The target is the RNA-binding protein KhpA from Thermodesulfobium.

Target sequence: MTDFLKITIKNLVEHPAEVLINESVEENSVFYEVYLKPEDVGRVIGRHGQIIDSIRQILKAVGKKKGINYFIEIKEHLVKN

Starting minibinder sequence: NNEEEEEEEIERIVRKILEQLIDAMAEIIRDFLDGDDDEDVRRLIRAMISFLKFFAAAQGYDLSDKELKNMRKELIRKAESQ

Here is the predicted structure of the unmutated complex.
Amino acid sequence: MTDFLKITIKNLVEHPAEVLINESVEENSVFYEVYLKPEDVGRVIGRHGQIIDSIRQILKAVGKKKGINYFIEIKEHLVKN
Amino acid sequence: NNEEEEEEEIERIVRKILEQLIDAMAEIIRDFLDGDDDEDVRRLIRAMISFLKFFAAAQGYDLSDKELKNMRKELIRKAESQ
Repeated sequence: MTDFLKITIKNLVEHPAEVLINESVEENSVFYEVYLKPEDVGRVIGRHGQIIDSIRQILKAVGKKKGINYFIEIKEHLVKN
Repeated sequence: NNEEEEEEEIERIVRKILEQLIDAMAEIIRDFLDGDDDEDVRRLIRAMISFLKFFAAAQGYDLSDKELKNMRKELIRKAESQ
């Protein structure tokens, strides 16, 4: 799942080197936190939310098969580069 | 700087990324393809194909229905192979 998210997000954004994906695993839950530069957030959301919604549909379907609750949240980080 | 050459470049780049995405998707579903007809697996595959459509559109490449059907077949084929 993490590899799929990395391929997806790094190829959608203008600043792939600034993409951070944090995975937190608990007993029955996996939390993905995706940190992006502010100007790249819209690229991952997609027009009318189509891209993030399709990612969430994939996570929901995989989670149903595995008995896992997946969560994904897109966050901005103020990069001090 | 010809507009036609830029469109061909975009198409080539997008197709390459789509192949990488299909490979990653096949690994995700490989363990779920155990020979059973499973509605949840069909829903997952449909969501994956819809994602590929939206991803390509975001890159400026509009996938045809024929291309989407071919990509669905390729996804299943790769997932069924080791």

All structures and binding changes described here are computed predictions, not laboratory measurements.

## Variant 1: A24L

A24L makes no appreciable difference to predicted binding. In the binder's first helix, A24 touches the target's F4, and the longer leucine also reaches target D3 and I7. There is evidently room for a larger side chain, but filling it brings no clear gain. The starting design remains the running best.

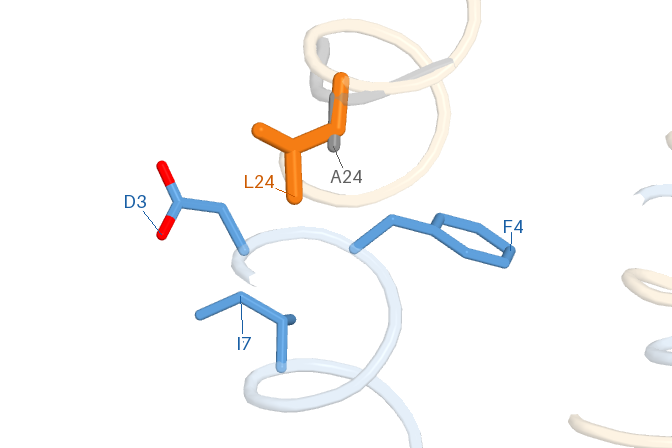
A24L beside target D3, F4 and I7, with the old side chain gray, the new one orange and target residues blue. Dashes in these pictures mark polar contacts in a single prediction; the description keeps to bonds found in a majority of the models.

## Variant 2: I17T, M25Y, F32D

With I17T, M25Y and F32D, predicted recognition of the target is much poorer. All three lie in helix 1. T17 keeps the contact with target N11, and Y25 stays against target F4 while adding a hydrogen bond to T8. However, F32 rests on target V62, K65 and K66, whereas D32 only grazes K65. Binder L21 and A24 also lose contacts. Reduced nonpolar packing may outweigh the new hydrogen bond, though no single mutation can be blamed.

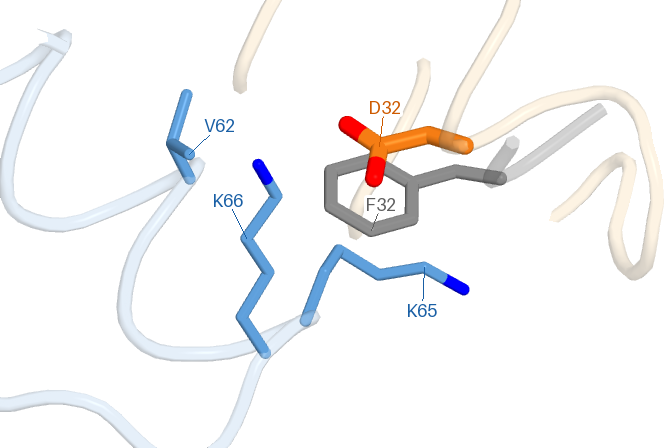
F32D with target V62, K65 and K66.

## Variant 3: D40F, F51V, F54Y

Together, D40F, F51V and F54Y in helix 2 are expected to weaken the complex greatly. F40 touches target A61 and K65 but cannot form the aspartate's salt bridge to K64, and the bridge from binder D38 to target K65 also disappears. F51 spans target F4, T8, S54, I55 and I58, of which valine reaches only S54 and I58. Y54 keeps the contact with target Q50. Lost charge pairing and an underfilled center are both plausible causes.

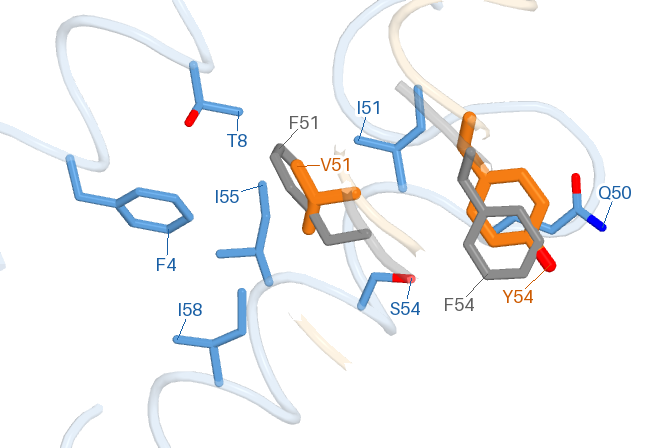
F51V and F54Y among target F4, T8, Q50, I51, S54, I55 and I58.

## Variant 4: M48R, F51L

Following M48R and F51L, the complex shows severely impaired binding in the prediction. In the running best, M48 and F51 both lie against target I58. The variant cannot be placed reliably on the target, so its contacts are unknown. Putting a charge beside I58 while removing the neighboring ring could well disrupt this largely nonpolar patch.

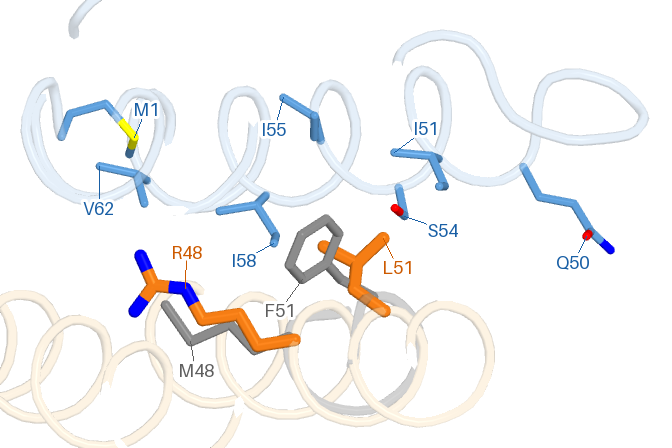
M48R and F51L overlaid on the earlier design's pose, near target S54, I55, I58 and V62.

## Variant 5: A24M, Q59Y

A24M with Q59Y makes predicted binding weaker. M24 reaches target D3, F4 and I7, as leucine does. In helix 2, Y59 retains the glutamine's hydrogen bond to the backbone of target N11 and also leans against that residue. Meanwhile, binder L21 loses its contacts with target F4, I7 and T8. One or both bulkier side chains may shift helix 1, so that a local gain costs packing elsewhere.

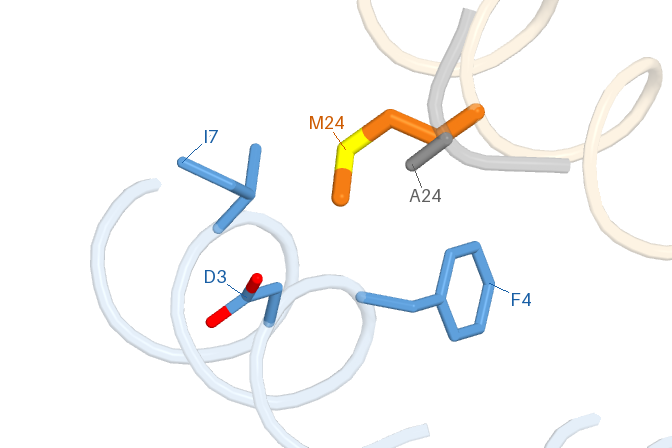
A24M with target D3, F4 and I7.

## Variant 6: F32K

In the F32K variant, modelled recognition of the target is poorer. The lysine still touches target K65, but gives up the ring's contacts with V62 and K66 and brings its positive charge close to K66. A phenyl ring can lie along the hydrocarbon stems of lysines without repelling their tips, which probably makes it the better fit.

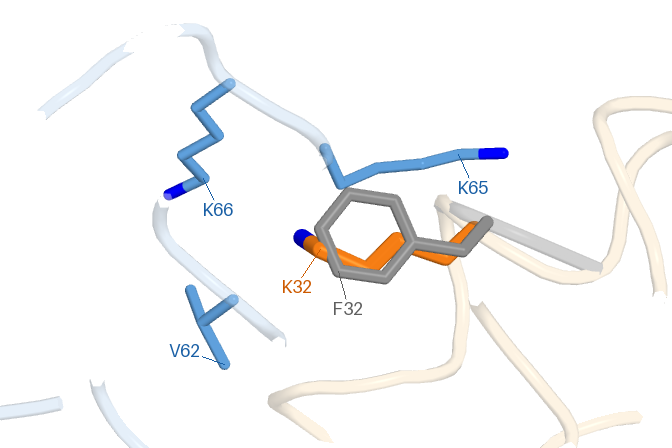
F32K with target V62, K65 and K66.

## Variant 7: V41L, R43H

V41L and R43H, both in helix 2, are expected to leave the complex about as strong as before. V41 touches target K65, and R43 holds a positive charge near target K64. Neither replacement keeps a lasting contact. Binder L21, A24 and F51 lose target F4, while A47 gains target I58 and F51 gains I51. Relief of repulsion may offset the lost packing, or these changes may simply matter little.

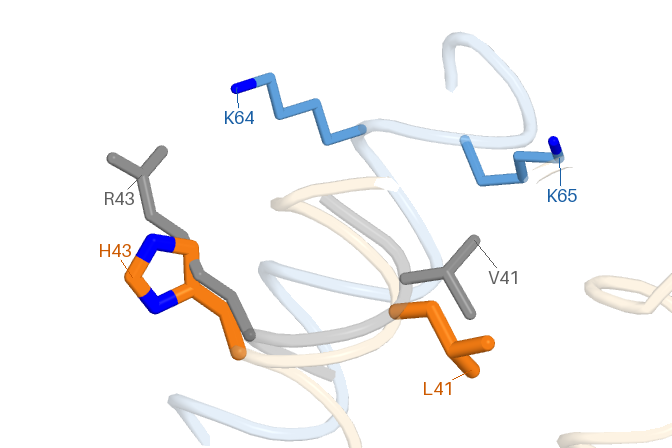
V41L and R43H near target K64 and K65.

## Variant 8: F54V

Following F54V, the complex shows improved binding in the prediction. F54 touches only target Q50, whereas the smaller valine meets both Q50 and I51. Binder Q20 gains target I7 and F55 gains T8, although F32 loses V62. Removing the ring probably lets this end of the binder settle more snugly. The variant becomes the running best.

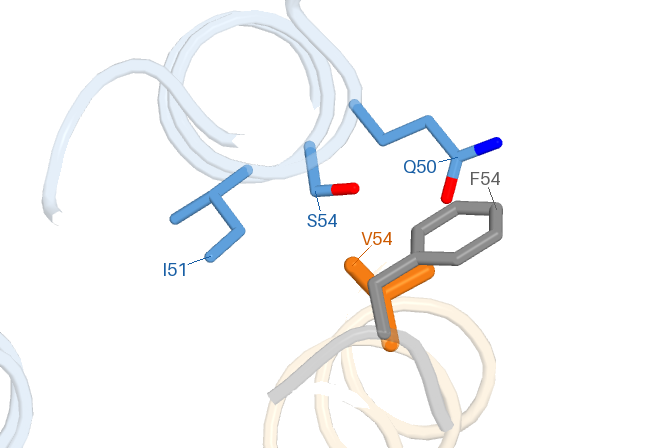
F54V with target Q50, I51 and S54.

## Variant 9: S50N

S50N makes predicted binding no different to speak of. In helix 2, S50 has no persistent partner on the target, and asparagine only brushes target S54. Binder F32 regains target V62 while F55 loses T8. The position appears peripheral, and the mutation is not kept.

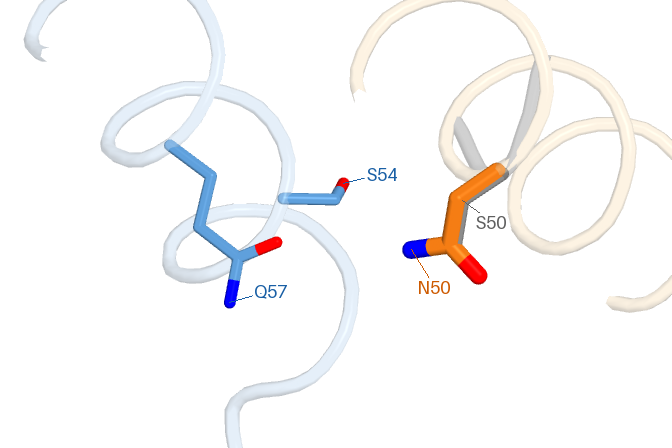
S50N near target S54 and Q57.

## Variant 10: D38E, V54S

With D38E and V54S, predicted recognition of the target is far poorer. D38, in the loop before helix 2, forms a salt bridge with target K65 that the longer glutamate fails to reproduce. Neighboring D40 and V41 also lose packing against the target's lysines. At position 54, serine only skims target Q50, I51 and S54, replacing valine's firmer contact with Q50 and I51. Either change could be responsible, but the first shows that conserving a charge need not conserve a salt bridge.

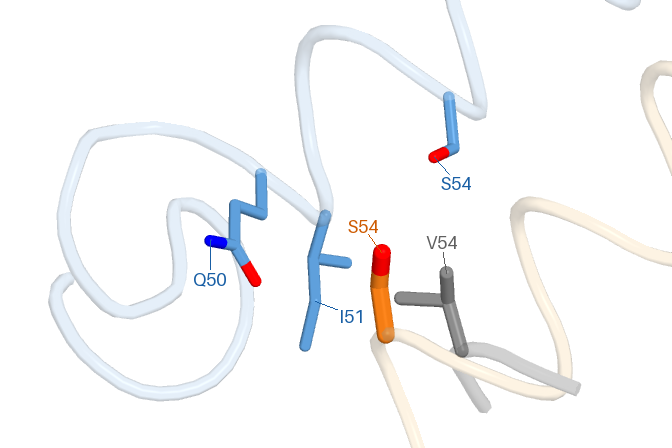
V54S with target Q50, I51 and S54.

## Variant 11: E6A, I10L, Q59R

E6A, I10L and Q59R together are expected to strengthen the complex. Positions 6 and 10 in helix 1 have no regular contact with the target before or after mutation, and R59 makes the same hydrogen bond to the target's N11 backbone as Q59. The contacts do not explain the gain. Alanine and leucine both favor helices, so an effect on the binder's own fold is possible. All three mutations enter the running best.

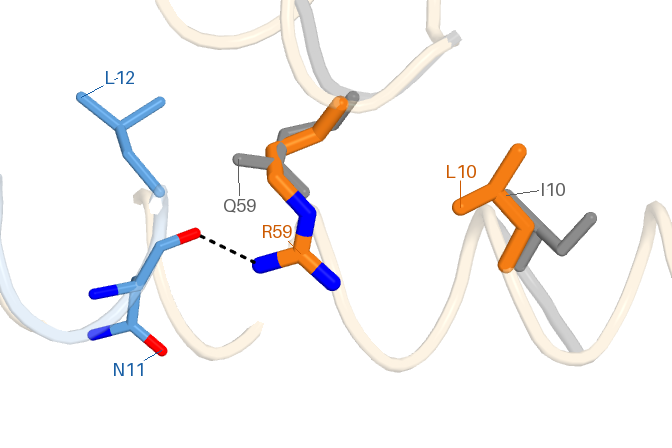
Q59R and I10L, with target N11 and L12.

## Variant 12: A47L, F51H

Following A47L and F51H, the modelled complex shows improved binding. L47, like the alanine, sits against target Q57. H51 retains the phenylalanine's contacts with target F4, T8, S54 and I58, gives up I55, and adds hydrogen bonds to T8 and S54. Binder R43 is also no longer close to target K64.

Histidine plausibly suits this site because it keeps a flat ring among the nonpolar residues while offering nitrogens to two hydroxyl-bearing ones. Its contribution is not separated from that of L47, and both are carried into the new running best.

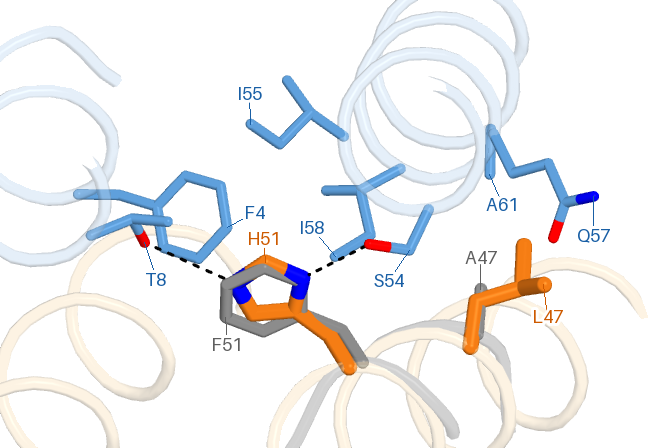
F51H and A47L among target F4, T8, S54, I55, Q57 and I58.

## Variant 13: A24G, I28V, F55L

A24G, I28V and F55L make predicted binding much weaker. Each shrinks a side chain at the interface. G24 loses target F4 and scarcely reaches I7. I28, in helix 1, touches target M1, F4 and V62, but valine keeps only M1. F55, in helix 2, covers target T8, N11 and L12, but leucine keeps only L12. The combined loss of packing is a likely cause, and glycine may also destabilize its helix.

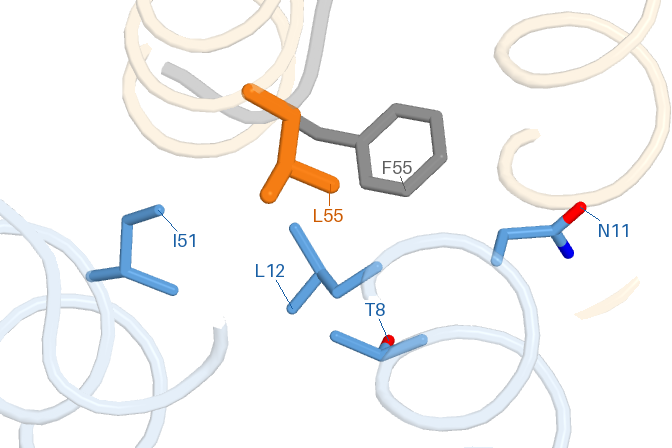
F55L with target T8, N11, L12 and I51.

## Variant 14: E5G, K53R, S81A

In the E5G, K53R and S81A variant, predicted recognition of the target is essentially intact. The positions lie in helices 1, 2 and 3 respectively, and none engages the target consistently with either side chain. That probably explains the tolerance, and the running best stands.

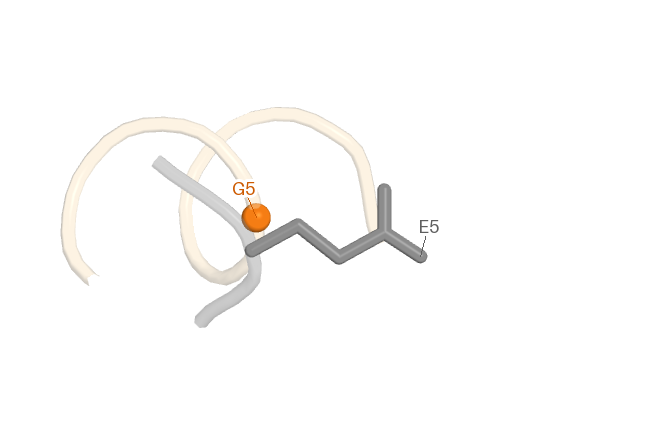
E5G, with no target residue near enough to be drawn.

## Variant 15: D34V, R72Q

D34V and R72Q are expected to leave the complex largely unchanged. Position 34 is in a loop and position 72 in helix 3, and neither has a stable target contact before or after. Removing these charges appears to matter little, presumably because neither is paired with the target. They are not carried forward.

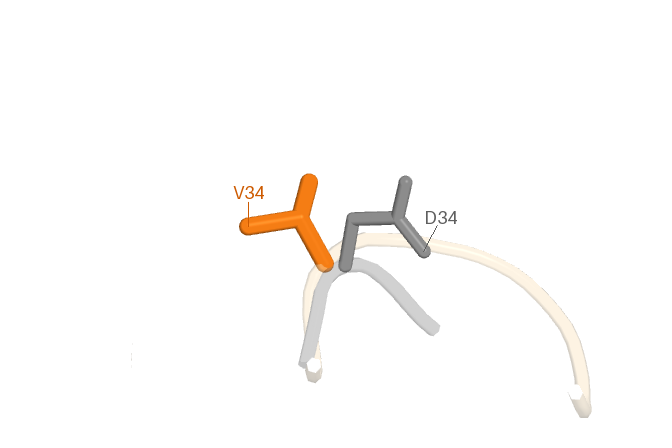
D34V, with no target residue close enough to show.

## Variant 16: A24V

Following A24V, the complex shows about the same predicted binding. Valine extends the alanine's contact with target F4 to D3 and I7, just as leucine does in the earlier background. Again the extra contact brings no clear benefit, and alanine stays.

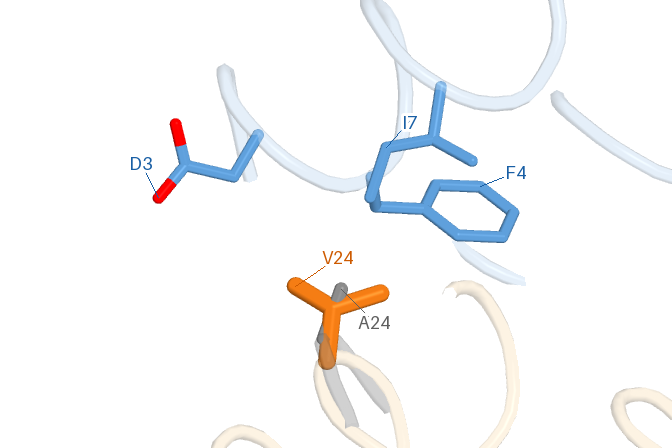
A24V with target D3, F4 and I7.

## Variant 17: D36S, L47K, V54L

D36S, L47K and V54L make little difference to predicted binding. Loop position 36 has no lasting target contact in either form. K47 stays against target Q57 and adds a hydrogen bond to it, while L54 keeps target Q50 but loses I51. Binder H51 trades packing against target T8 for I55. Small gains and losses may cancel, and the running best is retained.

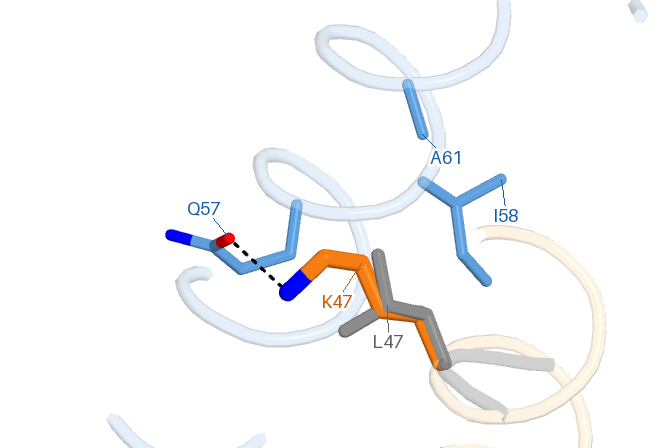
L47K with target Q57, I58 and A61.

## The final design

The best design overall is variant 12, which carries E6A, I10L, A47L, F51H, F54V and Q59R. It is predicted to bind far better than the starting design, and its interface is modelled with confidence.

Final sequence: NNEEEAEEELERIVRKILEQLIDAMAEIIRDFLDGDDDEDVRRLIRLMISHLKVFAAARGYDLSDKELKNMRKELIRKAESQ

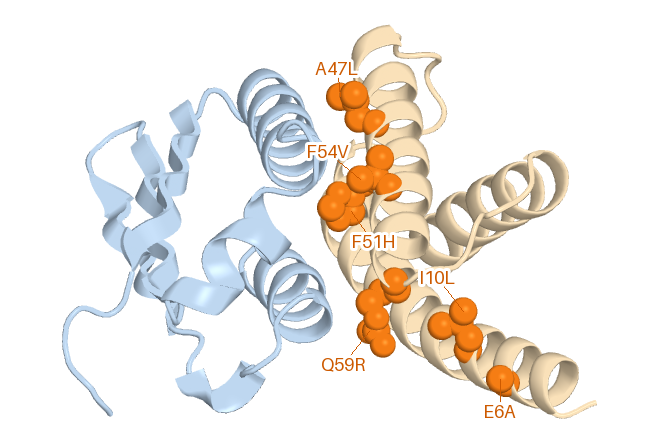
The final complex, with the target pale blue, the binder pale orange and side chains that differ from the start as orange spheres.

## What this target wants from a binder

The predictions favor nonpolar coverage of the target's F4, I7, I58 and V62, supplied by binder L21, M25, I28, L44 and M48, with F55 over target T8, N11 and L12. At the center, they favor a ring at position 51, with histidine also able to hydrogen bond to target T8 and S54. Beside target Q50 and I51, valine at position 54 is preferred to phenylalanine, the only gain traced to a single mutation, and leucine appears tolerated.

Around the target's K64, K65 and K66, the favored arrangement is aspartate at positions 38 and 40 with phenylalanine at 32. Position 59 hydrogen bonds to the target's N11 backbone, with arginine in the best design. Alanine suffices at 24, and position 47 accommodates leucine or lysine against target Q57.

The clearest single change to avoid is lysine at 32. On evidence from combined mutations, the predictions also disfavor aspartate at 32, a charge at 48, valine or leucine at 51, serine at 54, breaking the salt bridges, and shrinking positions 24, 28 and 55 together.